Editing a nanobody against a Campylobacter YolD-like protein

Our target is a YolD-like protein from Campylobacter, or possibly one domain of it: MKNDRAKIFSSFNPLSTLSKALREQERQASQKLEIDEAKAYENLEILSTLKPGDNISLTYHDGFDCIHLSGLTTQINLKLQKINIAKTEINFNDIYDITKNS

Our starting binder is this nanobody, numbered sequentially along the chain: QVQLQESGGGLVQAGGSLRLSCAASAAGFILYSMGWYRQAPGKERAAAAAAYNDGNTYAADSVKGRFTISRDNAKNTVYLQMNSLKPEDTAVYYCAAEARLGSGLRYWGQGTQVTVSS

Predicted structure:
Amino acid sequence: MKNDRAKIFSSFNPLSTLSKALREQERQASQKLEIDEAKAYENLEILSTLKPGDNISLTYHDGFDCIHLSGLTTQINLKLQKINIAKTEINFNDIYDITKNS
Amino acid sequence: QVQLQESGGGLVQAGGSLRLSCAASAAGFILYSMGWYRQAPGKERAAAAAAYNDGNTYAADSVKGRFTISRDNAKNTVYLQMNSLKPEDTAVYYCAAEARLGSGLRYWGQGTQVTVSS
């Protein structure tokens, strides 16, 4: 039996997913690399502890390229799973690597 | 990585109530969506209820109004309050945790038996 409700856990905003697919079709970007489970778990642990003002370094896929960024966290939204560094907004799911700087 | 441990299953008469608990050993529990699936004998596993990390909840039509999911992020625990139980609710109930990082993180518990006698 196919259970469409079993897939709800992997999708929090179907309309957002559709909009992302349309933008990717229009601009066609480089492939998004996947990180392994251990790295994903490690990133999730760090993200869950972030507060505004933390100094961080991260690498993420912006829809087209892999970008490295360092700076102070200005906003973190755990419900929407987004982080802001100055004017840049980054979805947690697009992060390859994140570390706290000393 | 994440370990999930269910408890609270058992035998109950129709019309009765049970409360399932699922304790998670997970860093970053607040970022996981938590849920309960169930599998009746001879049936496929199906989603029953979910508590998403954003605060929204889901309940399958067959249990709406009878089952209430809740979570306590401070205790890394999700609960399923099951009221007005029917014999067709008899199943093994599985706790699940999912996070949207990389290709997705998903973990399952071992399951707890719920049996509702007529």
């Amino acid at each position: 039996m196919k259970n469409d409700r079993a897939k709800i856990f992997s999708s929090f905003n179907p309309l957002s997913t559709l909009s992302k697919a349309l933008r990717e079709q229009e601009r066609q970007a480089s492939q998004k690399l996947e990180i392994d489970e251990a790295k994903a778990y490690e990133n999730l642990e760090i993200l869950s502890t972030l507060k505004p003002g933390d100094n961080i370094s991260l690498t993420y896929h912006d829809g087209f390229d892999c970008i490295h960024l360092s700076g102070l966290t200005t906003q973190i939204n755990l419900k929407l799973q987004k982080i802001n560094i100055a004017k840049t907004e980054i979805n947690f799911n697009d992060i390859y690597d994140i570390t706290k700087n000393s | 990585q994440v370990q999930l441990q269910e408890s609270g299953g058992g035998l109950v008469q129709a019309g009765g109530s049970l409360r399932l608990s699922c304790a998670a050993s997970a860093a970053g529990f607040i970022l996981y969506s938590m849920g309960w699936y169930r599998q009746a004998p001879g049936k496929e596993r199906a989603a029953a209820a979910a508590a998403y990390n954003d605060g929204n909840t889901y309940a399958a039509d067959s249990v709406k109004g009878r089952f209430t999911i809740s979570r306590d992020n401070a205790k890394n625990t999700v609960y399923l309050q099951m009221n007005s139980l029917k014999p067709e609710d008899t199943a093994v109930y599985y706790c699940a945790a999912e996070a949207r990082l990389g290709s997705g993180l998903r973990y399952w518990g071992q399951g707890t038996q719920v049996t509702v006698s007529s």

Every structure and binding effect we discuss is a model prediction, and none is an experimental finding.

Round 1. We begin in the binder's CDR3 with glycine 104 to leucine. The glycine has no steady contact with the target. This variant will presumably bind much more strongly than the starting design, and it becomes the current lead. Leu104 itself only grazes the target's Glu37, but the pose shifts. The binder's Arg100 meets the target's Asn93, Leu101 trades Asn43 for Phe92, and Gly102 forms a backbone hydrogen bond with Ile35. The benefit is probably indirect: replacing a flexible glycine may settle the loop into a better-fitting shape.

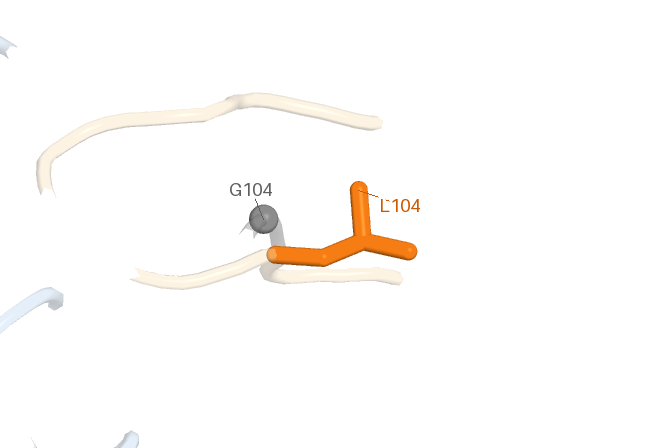
Glycine 104 to leucine, with the old side chain gray and the new one orange; target residues, blue in these close-ups, are too distant to be drawn here. Only one of the repeated predictions is pictured each time, with dashes for its possible hydrogen bonds; the text goes by what most predictions agree on, which may be fewer bonds.

Round 2. Next we model asparagine 53 to aspartate in CDR2, where the asparagine brushes the target's Lys79 and Gln81. The edit appears to impair predicted binding, so we drop it. Asp53 makes a hydrogen bond to Gln81, but the binder's Leu31 loses its backbone hydrogen bond to that same residue. The aspartate may be competing for a partner that was already well used.

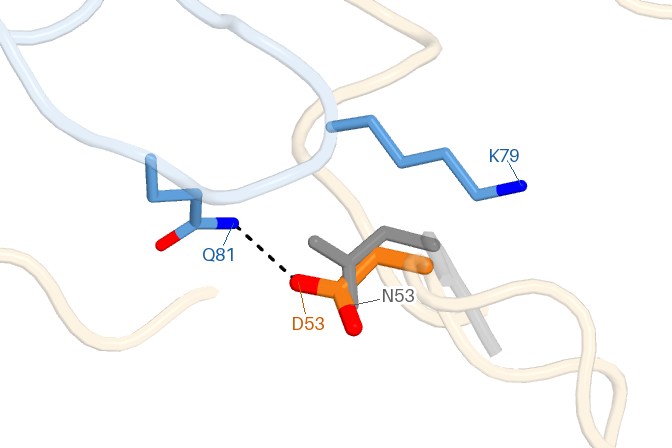
Asparagine 53 to aspartate, with the target's Lys79 and Gln81.

Round 3. Now take tyrosine 107 to phenylalanine in CDR3. In the current lead, this tyrosine only skims the target's Tyr41. For predicted binding this is a probable wash, and we keep the tyrosine. Phe107 has no steady target contact, which suggests that the missing hydroxyl contributes little in this pose.

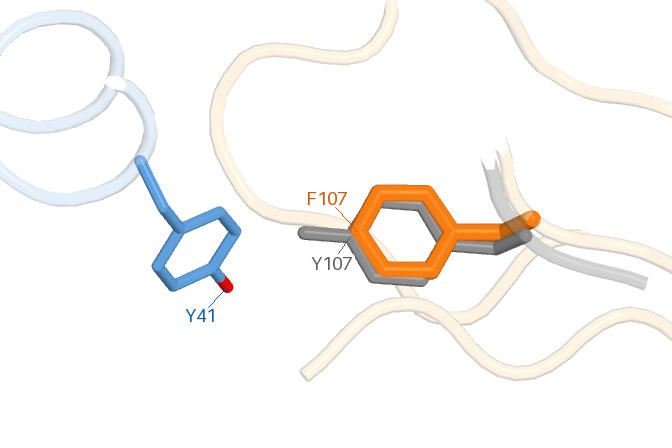
Tyrosine 107 to phenylalanine, with the target's Tyr41.

Round 4. Two edits are made together: tyrosine 32 to tryptophan in CDR1, and serine 103 to arginine in CDR3. The tyrosine rests on the target's Leu44, while the serine touches Ile35 and hydrogen-bonds to its backbone. The predicted outcome is an improvement, and both edits enter the current lead. Trp32 covers Tyr41 as well as Leu44. Arg103 keeps the Ile35 bond and lies along Glu34, Asp36, Glu37 and Ala40. The binder's Val2 and Ala27 also meet Tyr41, Ala27 with a backbone hydrogen bond, while Leu105 leaves it. A broader ring plausibly suits the helix, and a long, positive side chain the acidic stretch, but we cannot divide the credit.

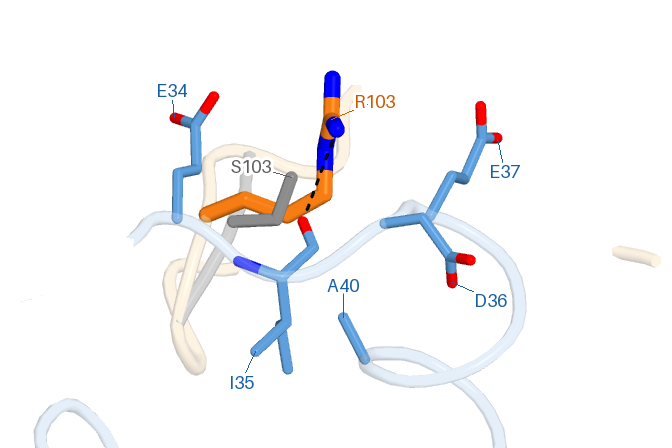
Serine 103 to arginine, with the target's Glu34, Ile35, Asp36, Glu37 and Ala40.

Round 5. Suppose we introduce tryptophan 32 to isoleucine, replacing the ring that lies against the target's Tyr41 and Leu44. The predicted verdict is impairment, so the tryptophan stays. Ile32 hardly reaches Leu44, and the pose moves. The binder's Leu31 picks up Leu47 but loses its hydrogen bond to Gln81, and Ala27 no longer packs against Tyr41. Being hydrophobic seems insufficient here; the position probably needs the reach and flat face of a ring.

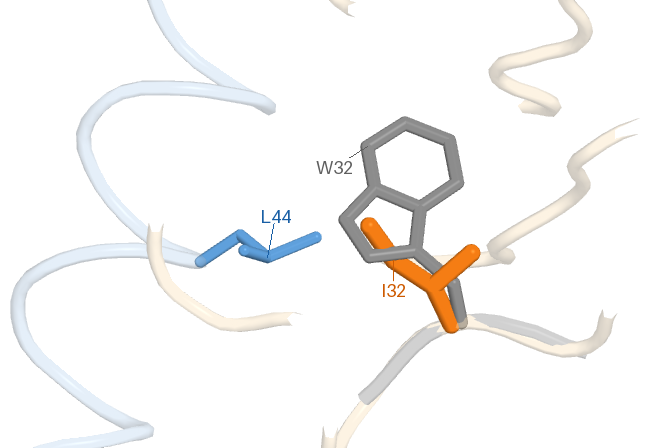
Tryptophan 32 to isoleucine, with the target's Leu44 and the old binder laid onto the new pose.

Round 6. Staying in CDR1, we try isoleucine 30 to valine. The isoleucine sits against Leu78, in a target loop. This variant will presumably bind on par with the current lead, which we retain. The shorter valine only brushes Leu78, so that contact seems to be a minor one.

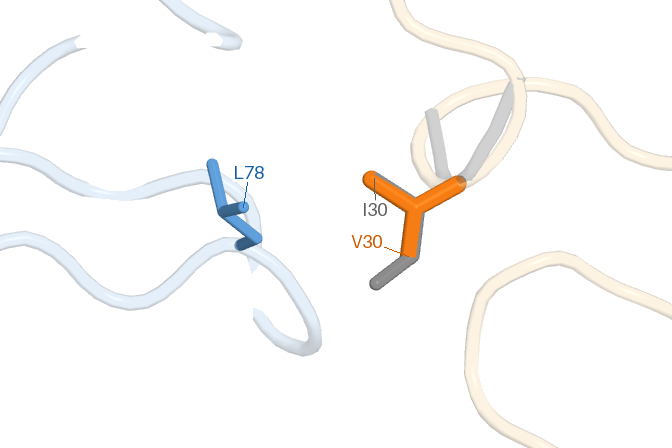
Isoleucine 30 to valine, with the target's Leu78 and the old binder laid onto the new pose.

Round 7. Here we model leucine 101 to methionine in CDR3, where the leucine nestles against the target's Leu44 and Phe92. The edit appears to enhance predicted binding, and we carry it forward in the current lead. Met101 keeps those contacts, adds Ala40, and hydrogen-bonds through its backbone to Asn93. Methionine is unbranched and flexible, so it likely fits this hydrophobic patch more closely while letting the main chain approach a polar partner.

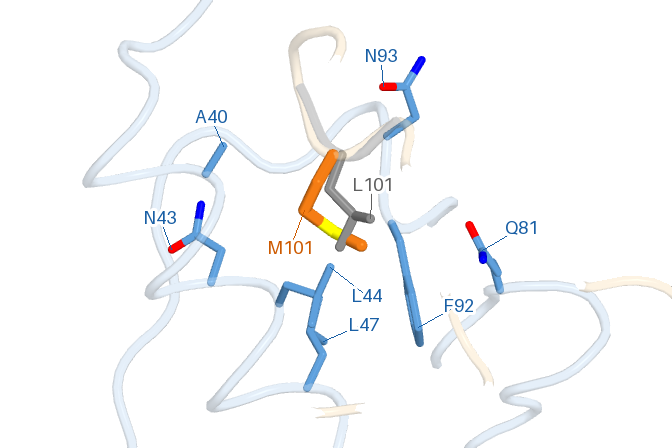
Leucine 101 to methionine, among the target's Ala40, Asn43, Leu44, Leu47, Gln81, Phe92 and Asn93.

Round 8. Consider leucine 105 to phenylalanine, at a CDR3 position that leans on the target's Glu37 and Ala40. The prediction is a probable impairment, and the leucine stays. Phe105 adds Asp36, and other contacts appear, including the binder's Tyr52 with the target's Phe9. But Met101 loses its hydrogen bond to Asn93, Gly102 loses its bond to Ile35, and Arg103 leaves Asp36. The bulkier ring may push the loop out of place, at a cost that extra packing does not repay.

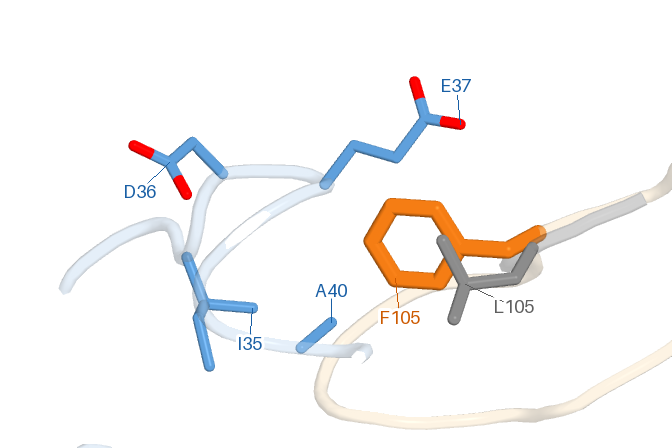
Leucine 105 to phenylalanine, with the target's Ile35, Asp36, Glu37 and Ala40 and the old binder laid onto the new pose.

Round 9. Another edit is made in CDR3: glycine 102 to leucine. This glycine's backbone hydrogen-bonds to the target's Ile35 and Asn93. The predicted outcome is a steep decline, and we keep the glycine. The pose shifts, and Leu102 lies against Glu37, Ala40 and Tyr41 with those bonds gone. The binder's Met101 slides toward Asn43 and Leu47, giving up Ala40 and its own bond to Asn93. Unlike the glycine at 104, this one is already engaged with the target, and having no side chain is probably what lets it get so close.

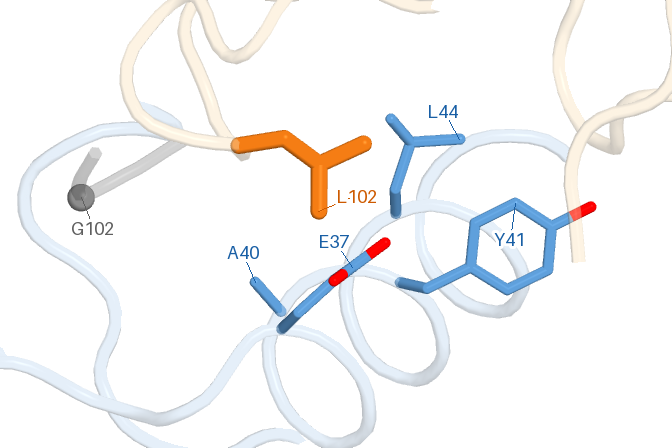
Glycine 102 to leucine, with the target's Glu37, Ala40, Tyr41 and Leu44 and the old binder laid onto the new pose.

Round 10. Suppose we combine arginine 100 to serine with methionine 101 to arginine. Arg100 grazes the target's Gln81 and Asn93, while Met101 sits on Ala40, Leu44 and Phe92. The predicted verdict is severe impairment, and neither edit is kept. Ser100 just reaches Asn93. Arg101 retains the backbone bond to Asn93 but none of the hydrophobic packing, and the binder's Arg103 loses its bond to Ile35. Placing a charge at a hydrophobic patch is the likely problem, though this pair does not isolate it.

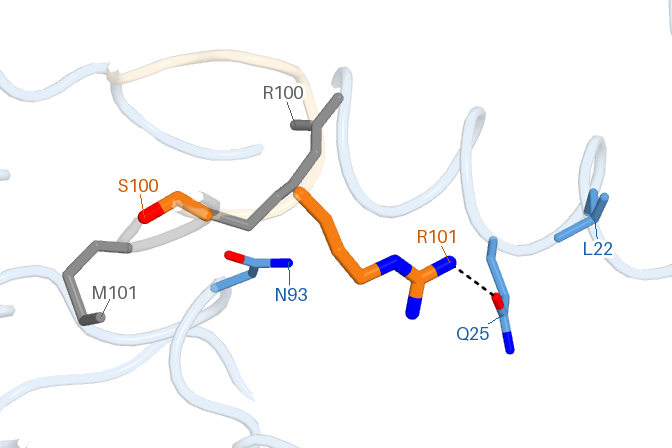
Arginine 100 to serine and methionine 101 to arginine, with the target's Leu22, Gln25 and Asn93 and the old binder laid onto the new pose.

Round 11. We return to CDR2 for aspartate 54 to threonine. The aspartate makes only glancing contact with the target's Lys79. We expect binding on par with the current lead, which stays as it is. Thr54 touches Lys79 just as lightly, so the opposite charges were probably contributing little.

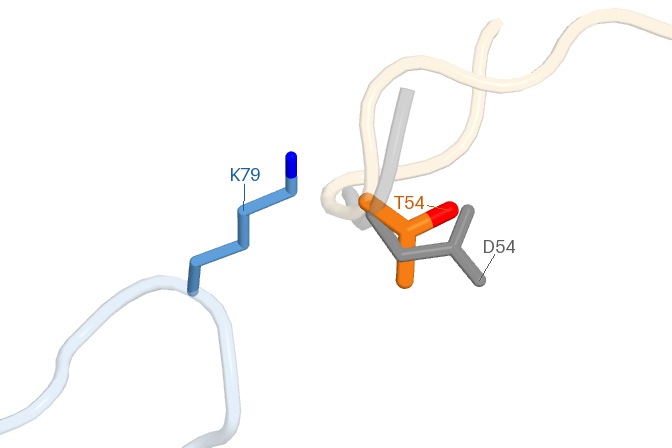
Aspartate 54 to threonine, with the target's Lys79.

Round 12. This time we model leucine 31 to proline together with leucine 105 to glycine. Leu31, in CDR1, fits among the target's Leu44, Ser48, Leu78, Gln81 and Phe92, with a backbone hydrogen bond to Gln81. Leu105 rests on Glu37 and Ala40. The pair appears to impair predicted binding severely, and we discard it. No reliable pose emerges, so we cannot describe new contacts. Proline restricts the backbone and cannot donate a hydrogen bond, while glycine removes a packing side chain; either edit, or both, could be responsible.

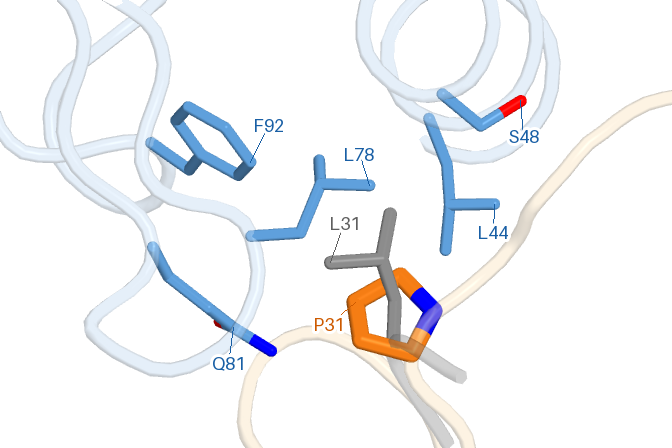
Leucine 31 to proline, laid onto the earlier design's pose, with the target's Leu44, Ser48, Leu78, Gln81 and Phe92.

Round 13. Now take methionine 101 to leucine along with arginine 103 to glycine. The methionine contacts the target's Ala40, Leu44, Phe92 and Asn93, and the arginine spans Glu34 to Glu37 and Ala40. The prediction is a probable impairment, so both residues stay. Leu101 loses Ala40 and the Asn93 bond, and Gly103 scarcely meets the target. A new salt bridge from the binder's Arg100 to Glu34 evidently does not compensate. Since the leucine undoes the predicted gain of round 7, we cannot tell how much the glycine costs.

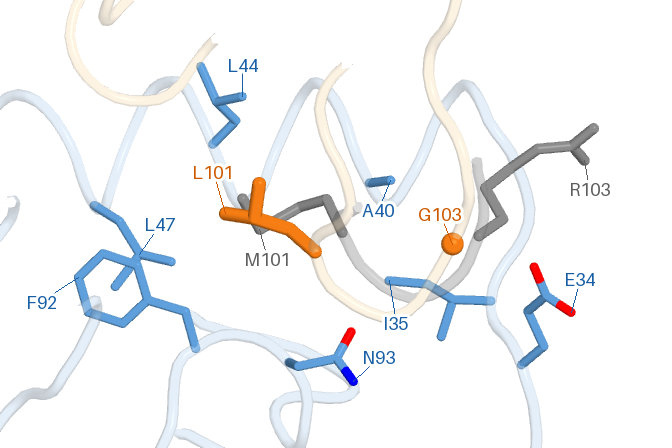
Methionine 101 to leucine and arginine 103 to glycine, with the target's Glu34, Ile35, Ala40, Leu44, Leu47, Phe92 and Asn93 and the old binder laid onto the new pose.

Round 14. A single edit is made: arginine 100 to asparagine, where the arginine lightly touches the target's Gln81 and Asn93. The predicted outcome is essentially no change, and we keep the arginine. Asn100 makes the same faint contacts. This position seems not to need its length or charge, which points further toward position 101 as the trouble in round 10.

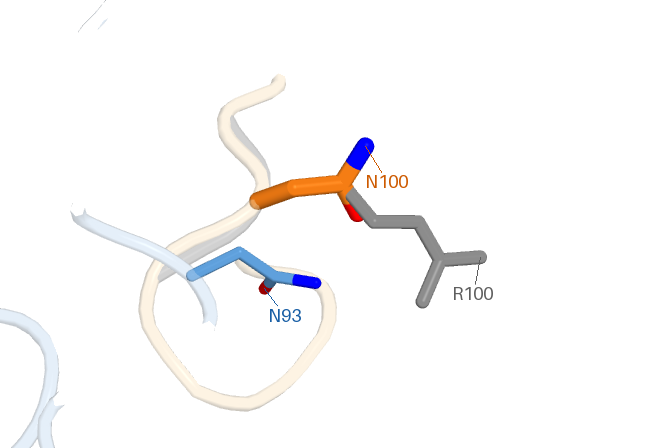
Arginine 100 to asparagine, with the target's Asn93.

Round 15. Suppose we introduce arginine 103 to tyrosine. The arginine covers the target's Glu34, Asp36, Glu37 and Ala40 and hydrogen-bonds to the backbone of Ile35. The predicted verdict is no real change, so the current lead stands. Tyr103 covers the same stretch and packs against Ile35 without the bond. The binder's Met101 loses its bond to Asn93, while Leu105 regains Tyr41. Despite the acidic surroundings, covering this surface may matter more than carrying a positive charge.

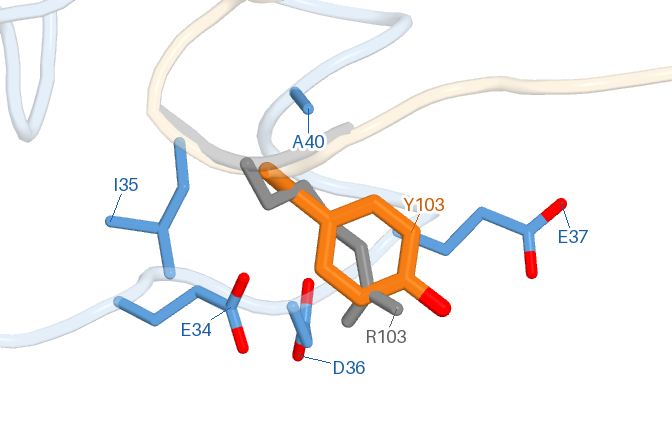
Arginine 103 to tyrosine, with the target's Glu34, Ile35, Asp36, Glu37 and Ala40 and the old binder laid onto the new pose.

Round 16. We pair tryptophan 32 to phenylalanine with aspartate 54 to glutamate. The tryptophan lies on the target's Tyr41 and Leu44, and the aspartate skims Lys79. This variant will presumably bind about as well as the current lead, and we adopt neither edit. Both new residues reproduce the old contacts. Set beside the isoleucine of round 5, this suggests that position 32 benefits from an aromatic ring, though it need not be tryptophan.

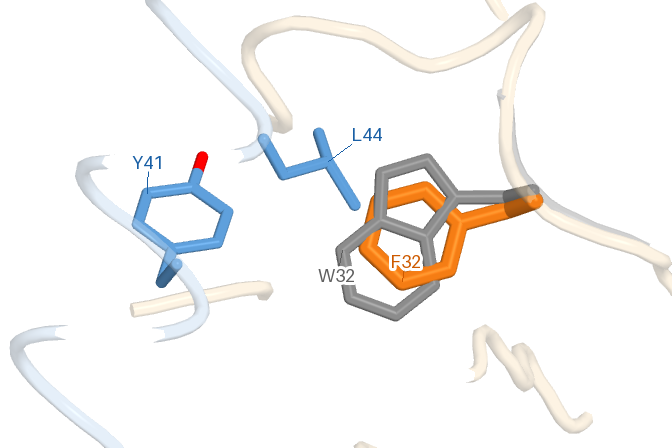
Tryptophan 32 to phenylalanine, with the target's Tyr41 and Leu44 and the old binder laid onto the new pose.

Our best design overall is therefore the one from round 7, carrying tyrosine 32 to tryptophan, leucine 101 to methionine, serine 103 to arginine and glycine 104 to leucine. It is predicted to bind far better than the starting design, and its interface is modeled with confidence.

Here is its sequence: QVQLQESGGGLVQAGGSLRLSCAASAAGFILWSMGWYRQAPGKERAAAAAAYNDGNTYAADSVKGRFTISRDNAKNTVYLQMNSLKPEDTAVYYCAAEARMGRLLRYWGQGTQVTVSS

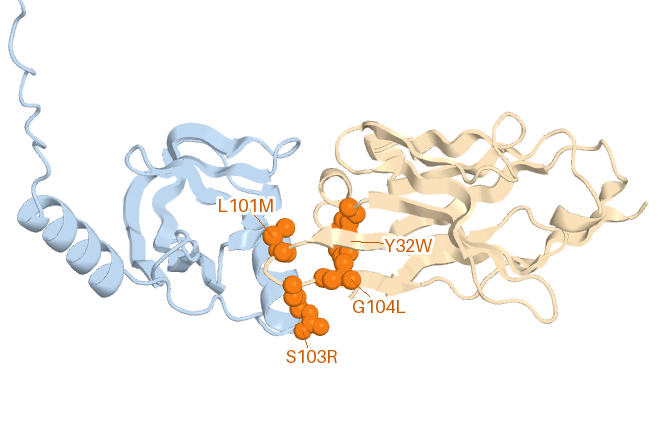
The whole final complex, with the target pale blue, the binder pale orange and the side chains that differ from the start as orange spheres.

So what does this target want from a binder? The predictions favor hydrophobic coverage of its helix from Ala40 to Ser48 and of the neighboring Phe92. In the binder, that means leucine at 31, with its backbone bonded to the target's Gln81, tryptophan or phenylalanine at 32 across Tyr41 and Leu44, and a flexible methionine at 101. They also favor glycine at 102, whose backbone meets the target's Ile35 and Asn93, a large residue such as arginine or tyrosine at 103, and leucines at 104 and 105, the first probably shaping the loop. Binder positions 30, 54, 100 and 107 tolerate the substitutions we have seen.

The predictions argue against isoleucine at 32, aspartate at 53, and added bulk at 102 or 105. Less certainly, because these edits come in pairs, they argue against a charge at 101, proline at 31 and glycine at 105. Above all, they disfavor buying new side-chain contacts by disturbing the backbone hydrogen bonds that seem to hold CDR1 and CDR3 against the target.